# Mutating a helical minibinder against a decarboxylase domain

The chemical problem at this site was one of mixed surfaces, with helices rich in aromatic and aliphatic side chains lying beside loops that carry acidic groups. The target was the Orn/Lys/Arg decarboxylase N-terminal domain protein from Limosilactobacillus, and the binder was a 65-residue design with two helices. Every structure and outcome here came from computation, and none from an assay.

Target sequence: MAKLKIATTDDAKQYFTTNRKLVDVHDTDFVDVSAVVIDEDDIDVLEAVRKTEFGIPVFIETKNPDAVDAKILSQIYQLIDTNDKYDQNLVNRSIDHAATKYESKILPPFFKELQSYVRDLLVRNI

Starting binder: SISKRELRRKLRPVIEGKFRRNYRRFFGHLPESPEEIETYNRQREHFVRKHMRKIMRWADENVFN

Folding the sequences together gives this model.
């Protein structure tokens, strides 16, 4: 299965790496996206993502994780602490795991399902 | 063979059904208040438009060319 994109920003992408293609959060409709990685200055993106029904995992990068509102915490997959305790390997694996779970269980099989549906229509003489 | 118009007609309810199931799975229920219903309808049309564009582009390249 082809990997979906990660939606991010120029600032946020400095703290992780991935084999997935990247797209800016302002340049996407999230249809081809399996994870969102933003910082706390872009919390408005969270609202935009949650207005879709996809349940795309959202990561928020912050230097002050203890200050993040509990209401925000309940809507995201994970905070990424970008202070001196930063472990990029752990962050990369967490993002990859969340995106893979989303790709396999929630939405990306849908595009493959649509492709199969189209092919079945051509075979069935409906 | 199937026309592009007929393919879109058959795809729409499939895409709408997926939106409805995903909404219910993510929120635990369908929309209830008038504001939730209005938002739901707008998001559904957005979801349909985006997925339809993607699958029809794929079909142009793999089915109709």
């Amino acid at each position: 299965m082809a990997k979906l994109k990660i939606a991010t920003t120029d600032d946020a992408k400095q703290y992780f790496t991935t084999n997935r293609k990247l797209v800016d959060v302002h340049d996407t409709d999230f249809v081809d996206v399996s994870a969102v990685v933003i910082d706390e200055d872009d919390i408005d993106v969270l609202e935009a993502v949650r207005k879709t029904e996809f349940g795309i995992p959202v990561f928020i990068e912050t230097k002050n994780p203890d200050a993040v509102d509990a209401k925000i915490l309940s809507q995201i997959y994970q905070l990424i602490d970008t202070n001196d305790k930063y472990d990029q390997n752990l962050v990369n694996r967490s993002i990859d795991h969340a995106a893979t779970k989303y790709e396999s269980k929630i939405l990306p099989p849908f595009f493959k399902e649509l492709q199969s549906y189209v092919r079945d229509l051509l075979v069935r003489n409906i | 063979s199937i026309s592009k118009r007929e393919l879109r007609r058959k795809l729409r309810p499939v895409i709408e059904g997926k939106f409805r199931r995903n909404y219910r799975r993510f929120f635990g229920h369908l929309p209830e208040s008038p504001e939730e219903i209005e938002t739901y309808n707008r998001q559904r049309e957005h979801f349909v438009r985006k997925h339809m564009r993607k699958i029809m582009r794929w079909a142009d390249e793999n089915v109709f060319n």

## Round 1: asparagine 22 to phenylalanine

Carrying this mutation, the binder was predicted to attach about as firmly as before. Asn22, on its first helix, had hydrogen-bonded through the backbone to target Glu53, whereas the ring lay against target Phe54 and Ile106. The polar and nonpolar contacts seemed an even trade, and the starting design remained the running best.

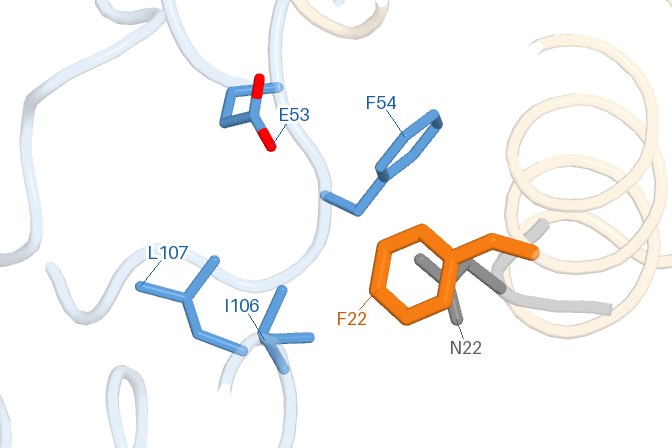
Asparagine 22 to phenylalanine, with the old side chain gray, the new one orange, and target Glu53, Phe54, Ile106 and Leu107 blue. Throughout, dashed lines are the polar contacts of just the one model drawn; the text follows the consensus of the predictions, so the two can differ.

## Round 2: asparagine 22 to aspartate, asparagine 41 to glutamate, histidine 51 to phenylalanine, lysine 54 to arginine

When these mutations were introduced, predicted binding improved, giving a new running best. On the binder's second helix, His51 had touched only target Phe110, while Phe51 also reached Ile106, Leu107 and Leu114. Binder Arg54 kept the lysine's contact with target Phe111, adding a salt bridge to Asp32 and a hydrogen bond to the Val31 backbone.

Binder Asp22 gave up target Glu53 and only grazed Phe54, and position 41 stayed clear of the interface. Wider nonpolar packing and the new charge pair were plausible causes, though neither was tested alone.

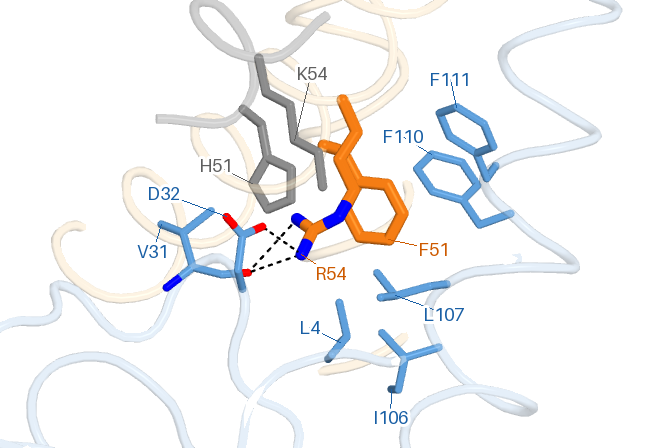
Histidine 51 to phenylalanine and lysine 54 to arginine, near target Val31, Asp32, Leu107, Phe110 and Phe111.

## Round 3: phenylalanine 27 to isoleucine

With this mutation, the modelled complex held together much as before. Binder Phe27 had rested on target Phe54, and isoleucine made no lasting contact. The ring seemed dispensable in this background, but the mutation was not kept.

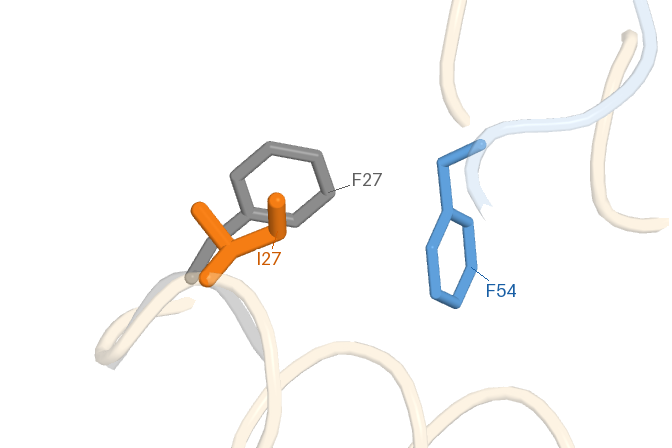
Phenylalanine 27 to isoleucine, beside target Phe54.

## Round 4: valine 14 to alanine, threonine 39 to glutamine, arginine 49 to phenylalanine, isoleucine 55 to valine

Carrying these mutations, the binder was expected to attach far less firmly, and it had no reliable placement. Binder Val14 had touched target Tyr117, and Ile55 had met target Phe111, Leu114 and Gln115. Binder Arg49 had paired with target Asp29, while Thr39 was marginal. Shrinking two nonpolar side chains and removing a salt bridge could each have contributed. The set was dropped.

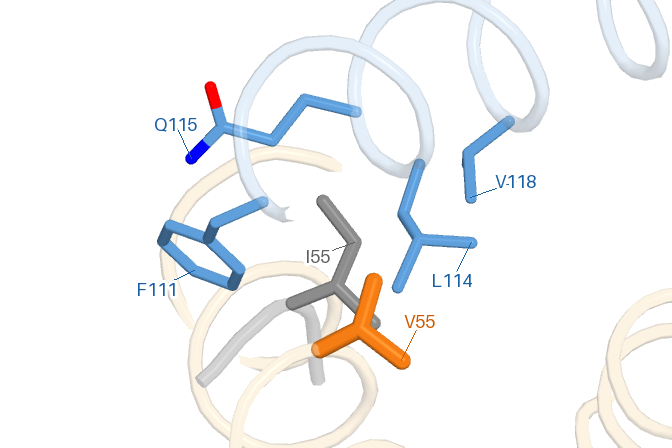
Isoleucine 55 to valine, among target Phe111, Leu114, Gln115 and Val118.

## Round 5: leucine 7 to arginine, isoleucine 15 to phenylalanine, phenylalanine 26 to tyrosine, phenylalanine 51 to leucine

Introducing this set into the running best greatly weakened predicted binding, leaving no dependable model of the complex. All four positions had made nonpolar contacts: binder Leu7 with target Val118, Ile15 with target Phe110 and Leu114, Phe26 with target Phe54, and Phe51 with the patch around target Leu107. Added charge or altered shape may have spoiled the fit, and none was retained.

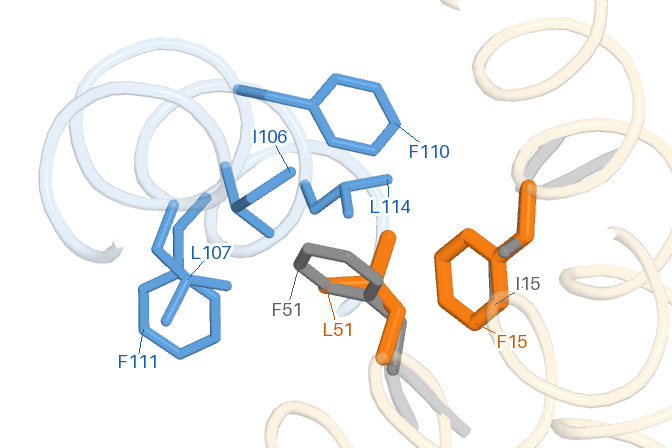
Phenylalanine 51 to leucine and isoleucine 15 to phenylalanine, near target Leu107, Phe110 and Leu114.

## Round 6: phenylalanine 19 to tryptophan, phenylalanine 27 to valine, arginine 53 to tryptophan, arginine 54 to aspartate

Owing to these mutations, the computed complex weakened sharply and its arrangement became uncertain. Binder Arg53 and Arg54 had formed salt bridges with target Asp29 and Asp32, and both phenylalanines had touched target Phe54. Removing two positive charges and adding an acid opposite an acidic loop was a likely cost, though inseparable from the ring changes. The set was discarded.

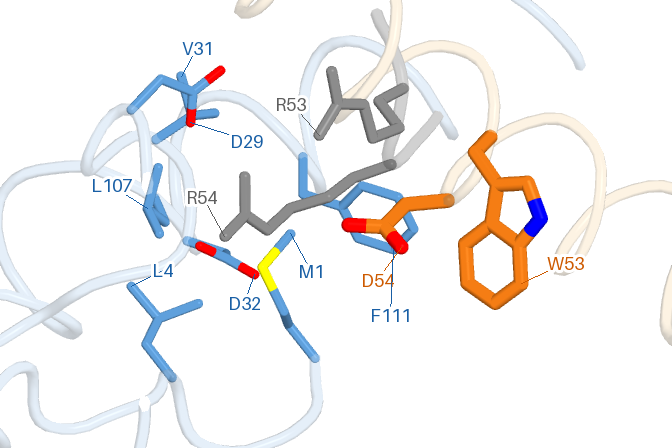
Arginine 54 to aspartate and arginine 53 to tryptophan, facing target Asp29, Val31 and Asp32.

## Round 7: phenylalanine 51 to glutamate

With glutamate here, the binder was predicted to attach far more weakly, with no trustworthy pose. Its Phe51 had sat among target Ile106, Leu107, Phe110 and Leu114. A carboxylate there would probably lose its water without finding a partner, so this single mutation pointed to a need for nonpolar packing. Phenylalanine stayed.

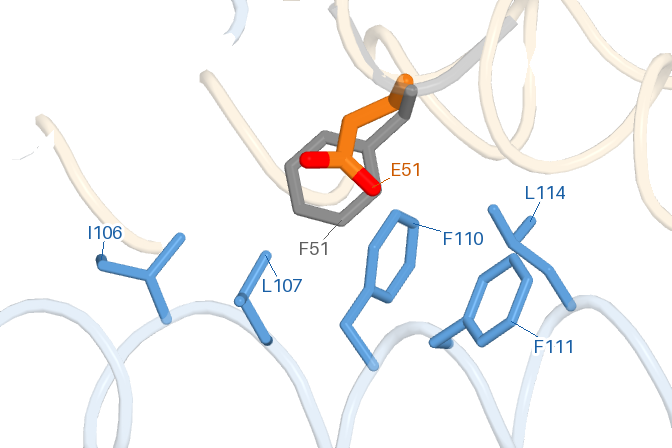
Phenylalanine 51 to glutamate, amid target Ile106, Leu107, Phe110, Phe111 and Leu114.

## Round 8: serine 1 to alanine, glutamine 43 to arginine, phenylalanine 51 to leucine, tryptophan 58 to phenylalanine

When these mutations entered the running best, modelled binding weakened. Binder Arg43 lost the glutamine's hydrogen bond to the target Arg50 backbone. Binder Leu51 gained target Phe111 but let go of Ile106 and Leu107, and binder Phe58 kept target Gln115 and Arg119 but lost Phe111 and Val118. Position 1 still only brushed target Asn125. The smaller side chains seemed to cover less surface, although no one mutation could be blamed. None was kept.

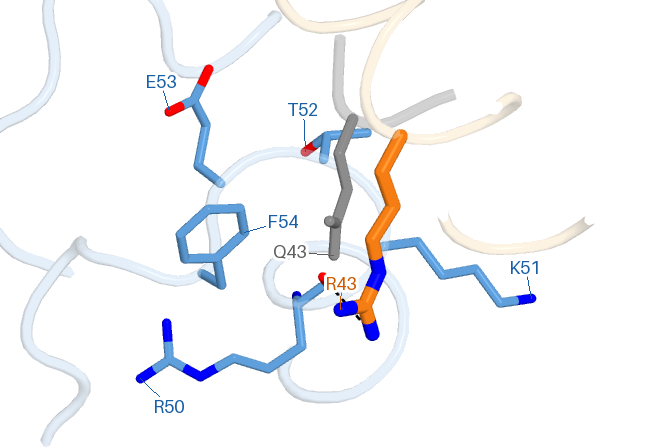
Glutamine 43 to arginine, near target Arg50, Lys51 and Thr52.

## Round 9: leucine 11 to glutamate

Owing to this mutation, the predicted complex became far weaker and lacked a credible pose. On the first helix, binder Leu11 had lain against target Tyr117 and Val118. That nonpolar contact was probably a poor home for a charge, and leucine was retained.

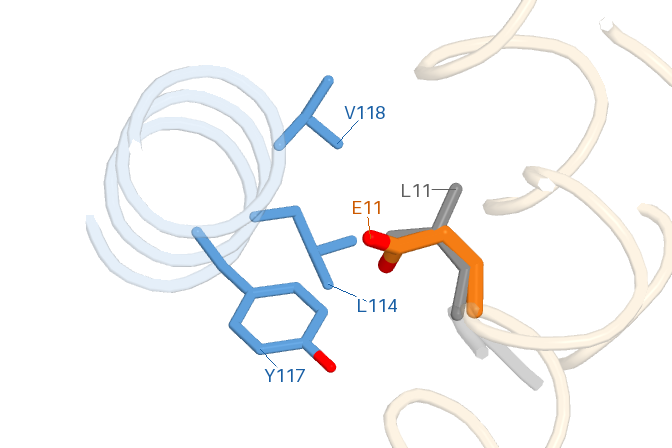
Leucine 11 to glutamate, opposite target Leu114, Tyr117 and Val118.

## Round 10: arginine 42 to glutamate, glutamine 43 to methionine, arginine 49 to tyrosine, isoleucine 55 to glutamate

Carrying this set, the binder was expected to hold far less firmly, and it could not be placed with confidence. Binder Arg42 and Gln43 had touched target Thr52. The mutations removed the groups that bonded to the target's Arg50 backbone and Asp29, and put an acid where binder Ile55 had met target Phe111 and Leu114. Any of these could have hurt, and all were dropped.

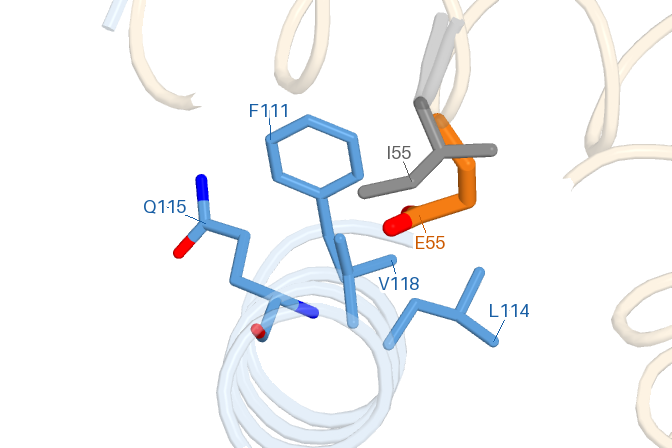
Isoleucine 55 to glutamate, laid onto the earlier design's pose beside target Phe111, Leu114, Gln115 and Val118.

## Round 11: lysine 50 to asparagine

Introducing asparagine weakened predicted binding. Binder Lys50 had formed a salt bridge with target Glu53 and a hydrogen bond with Tyr102, while touching Val31 and Leu107. Asparagine kept only the Val31 contact, and binder Asp22 now sat close to the like-charged target Glu53. The site appeared to need lysine's reach and charge, so lysine stayed.

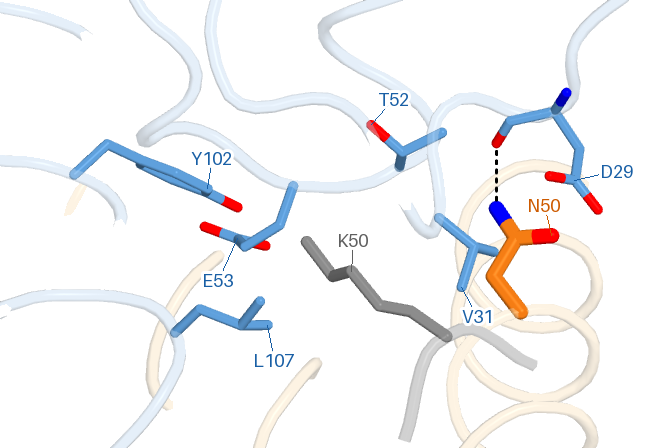
Lysine 50 to asparagine, near target Val31, Glu53, Tyr102 and Leu107.

## Round 12: phenylalanine 26 to histidine

Owing to this mutation, the modelled complex strengthened, and the variant became the running best. Both rings lay against target Phe54, and the only other contact change was binder Lys50 leaving target Leu107. The contacts did not explain the gain.

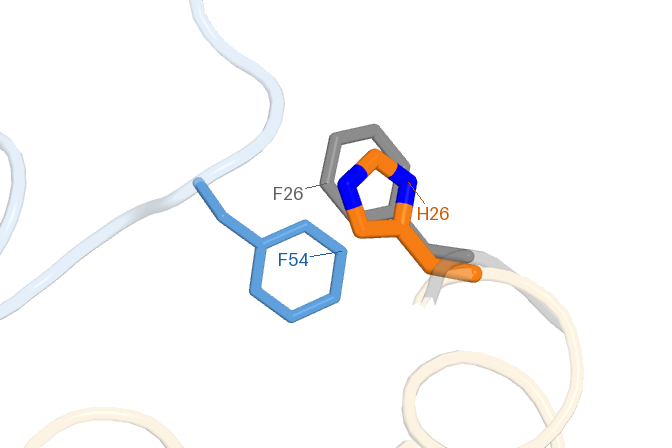
Phenylalanine 26 to histidine, against target Phe54.

## Round 13: lysine 18 to asparagine, phenylalanine 19 to methionine, glutamine 43 to serine, phenylalanine 51 to arginine

With these mutations, the binder was predicted to attach far less firmly and found no convincing position. Binder Lys18 had touched target Phe110, Phe19 had touched target Phe54, and Gln43 had bonded to the target Arg50 backbone. Arginine at 51 brought charge to the nonpolar patch, as glutamate had in round 7, but the other mutations may have shared the cost. The set was discarded.

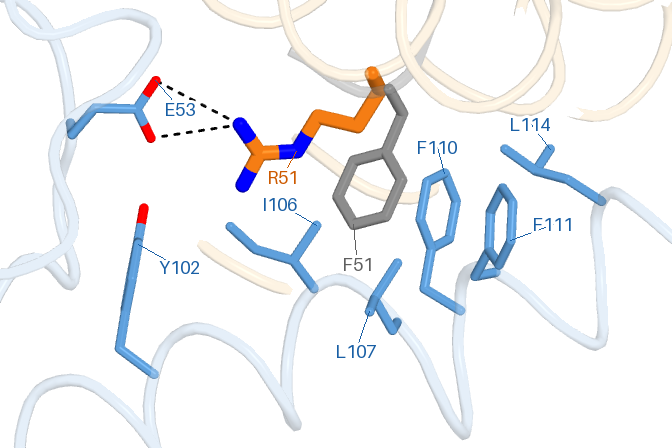
Phenylalanine 51 to arginine, among target Leu107, Phe110, Phe111 and Leu114.

## Round 14: phenylalanine 27 to isoleucine

When this mutation was introduced into the running best, now carrying His26, computed binding weakened. Isoleucine again made no lasting contact, and this time binder Phe19 also left target Phe54. New contacts, including a salt bridge from binder Arg53 to target Asp32, did not compensate. Set against round 3, this suggested that the ring mattered more once its neighbour was histidine. Phenylalanine stayed.

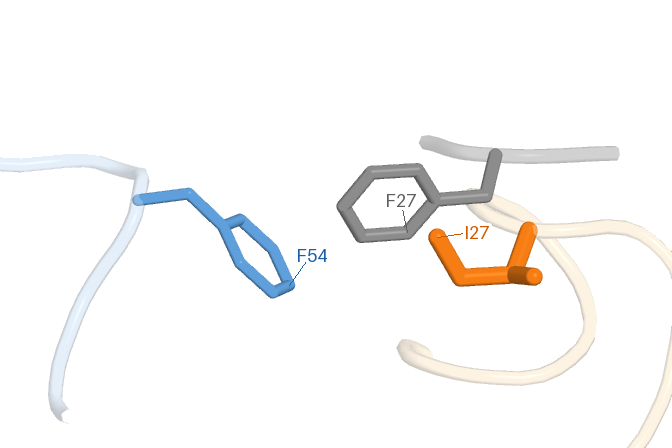
Phenylalanine 27 to isoleucine, next to target Phe54.

## Round 15: lysine 50 to alanine

Owing to this mutation, the predicted complex weakened greatly. Alanine reached none of the lysine's target partners, Val31, Glu53 and Tyr102. Binder Gln43 also lost target Arg50 and Thr52, and binder Arg54 lost its salt bridge to target Asp32. As in round 11, the lysine seemed to steady contacts beyond its own, and it was retained.

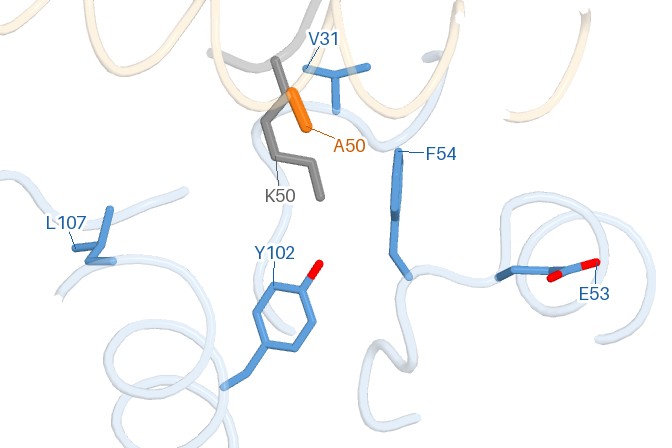
Lysine 50 to alanine, near target Val31, Glu53 and Tyr102.

## Round 16: leucine 11 to lysine

Carrying lysine here, the binder was expected to attach far more weakly, without a reliable pose. Its Leu11 had contacted target Tyr117 and Val118. Both charges had now fared badly, implying that the position needed a nonpolar side chain. Leucine stayed.

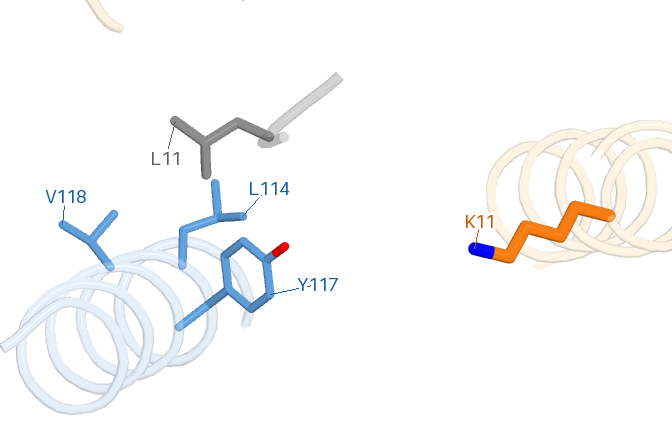
Leucine 11 to lysine, laid onto the earlier design's pose opposite target Leu114, Tyr117 and Val118.

## Round 17: glycine 17 to alanine, phenylalanine 27 to tyrosine, histidine 29 to lysine, threonine 39 to isoleucine

When these mutations were introduced, predicted binding improved greatly, giving a new running best. Binder Tyr27 kept a ring on target Phe54. Binder Ile39 settled against target Lys51, which threonine had only grazed, perhaps using that lysine's hydrocarbon stem. Positions 17 and 29 made no lasting target contact, although alanine may have stiffened the first helix. The credit could not be divided.

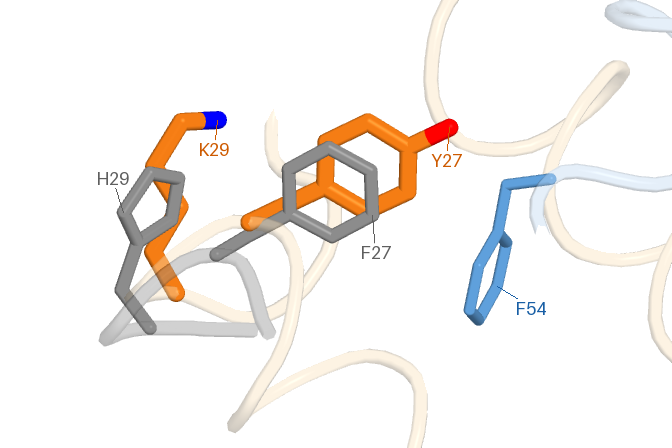
Phenylalanine 27 to tyrosine and histidine 29 to lysine, with target Phe54.

## What this target wants from a binder

The best design overall came from round 17 and also carried the mutations of rounds 2 and 12. Its interface was modelled with confidence, and it was predicted to bind far better than the start.

Final binder: SISKRELRRKLRPVIEAKFRRDYRRHYGKLPESPEEIEIYERQREHFVRKFMRRIMRWADENVFN

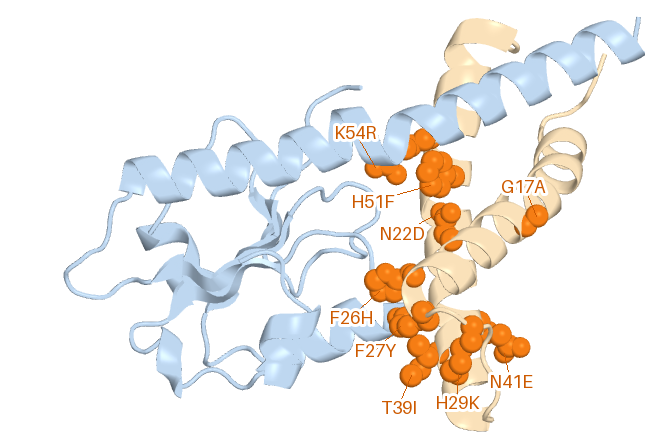
The whole final complex, with the target pale blue, the binder pale orange, and side chains that differ from the start as orange spheres.

The predictions favored nonpolar cover for the target surface from Leu107 to Leu122. Binder Leu11 and Phe51 had the most direct support, with Leu7, Val14, Ile15, Ile55 and Trp58 completing the contact. They also favored long, positive side chains facing the acidic loops, above all binder Lys50 for target Glu53 and Tyr102, with Arg53 and Arg54 pairing with target Asp32.

Around target Phe54, the favored design placed the rings of binder Phe19, His26 and Tyr27. Nearby, binder Gln43 bonded to the target Arg50 backbone, and Ile39 lay on target Lys51.

The clearest things to avoid, by these predictions, were either charge at binder position 11, an acid at 51, a short neutral residue at 50, and loss of the ring at 27 alongside His26. Charges at 7 and 55, and removal of the arginines, were also suspect, but were tried only alongside other mutations.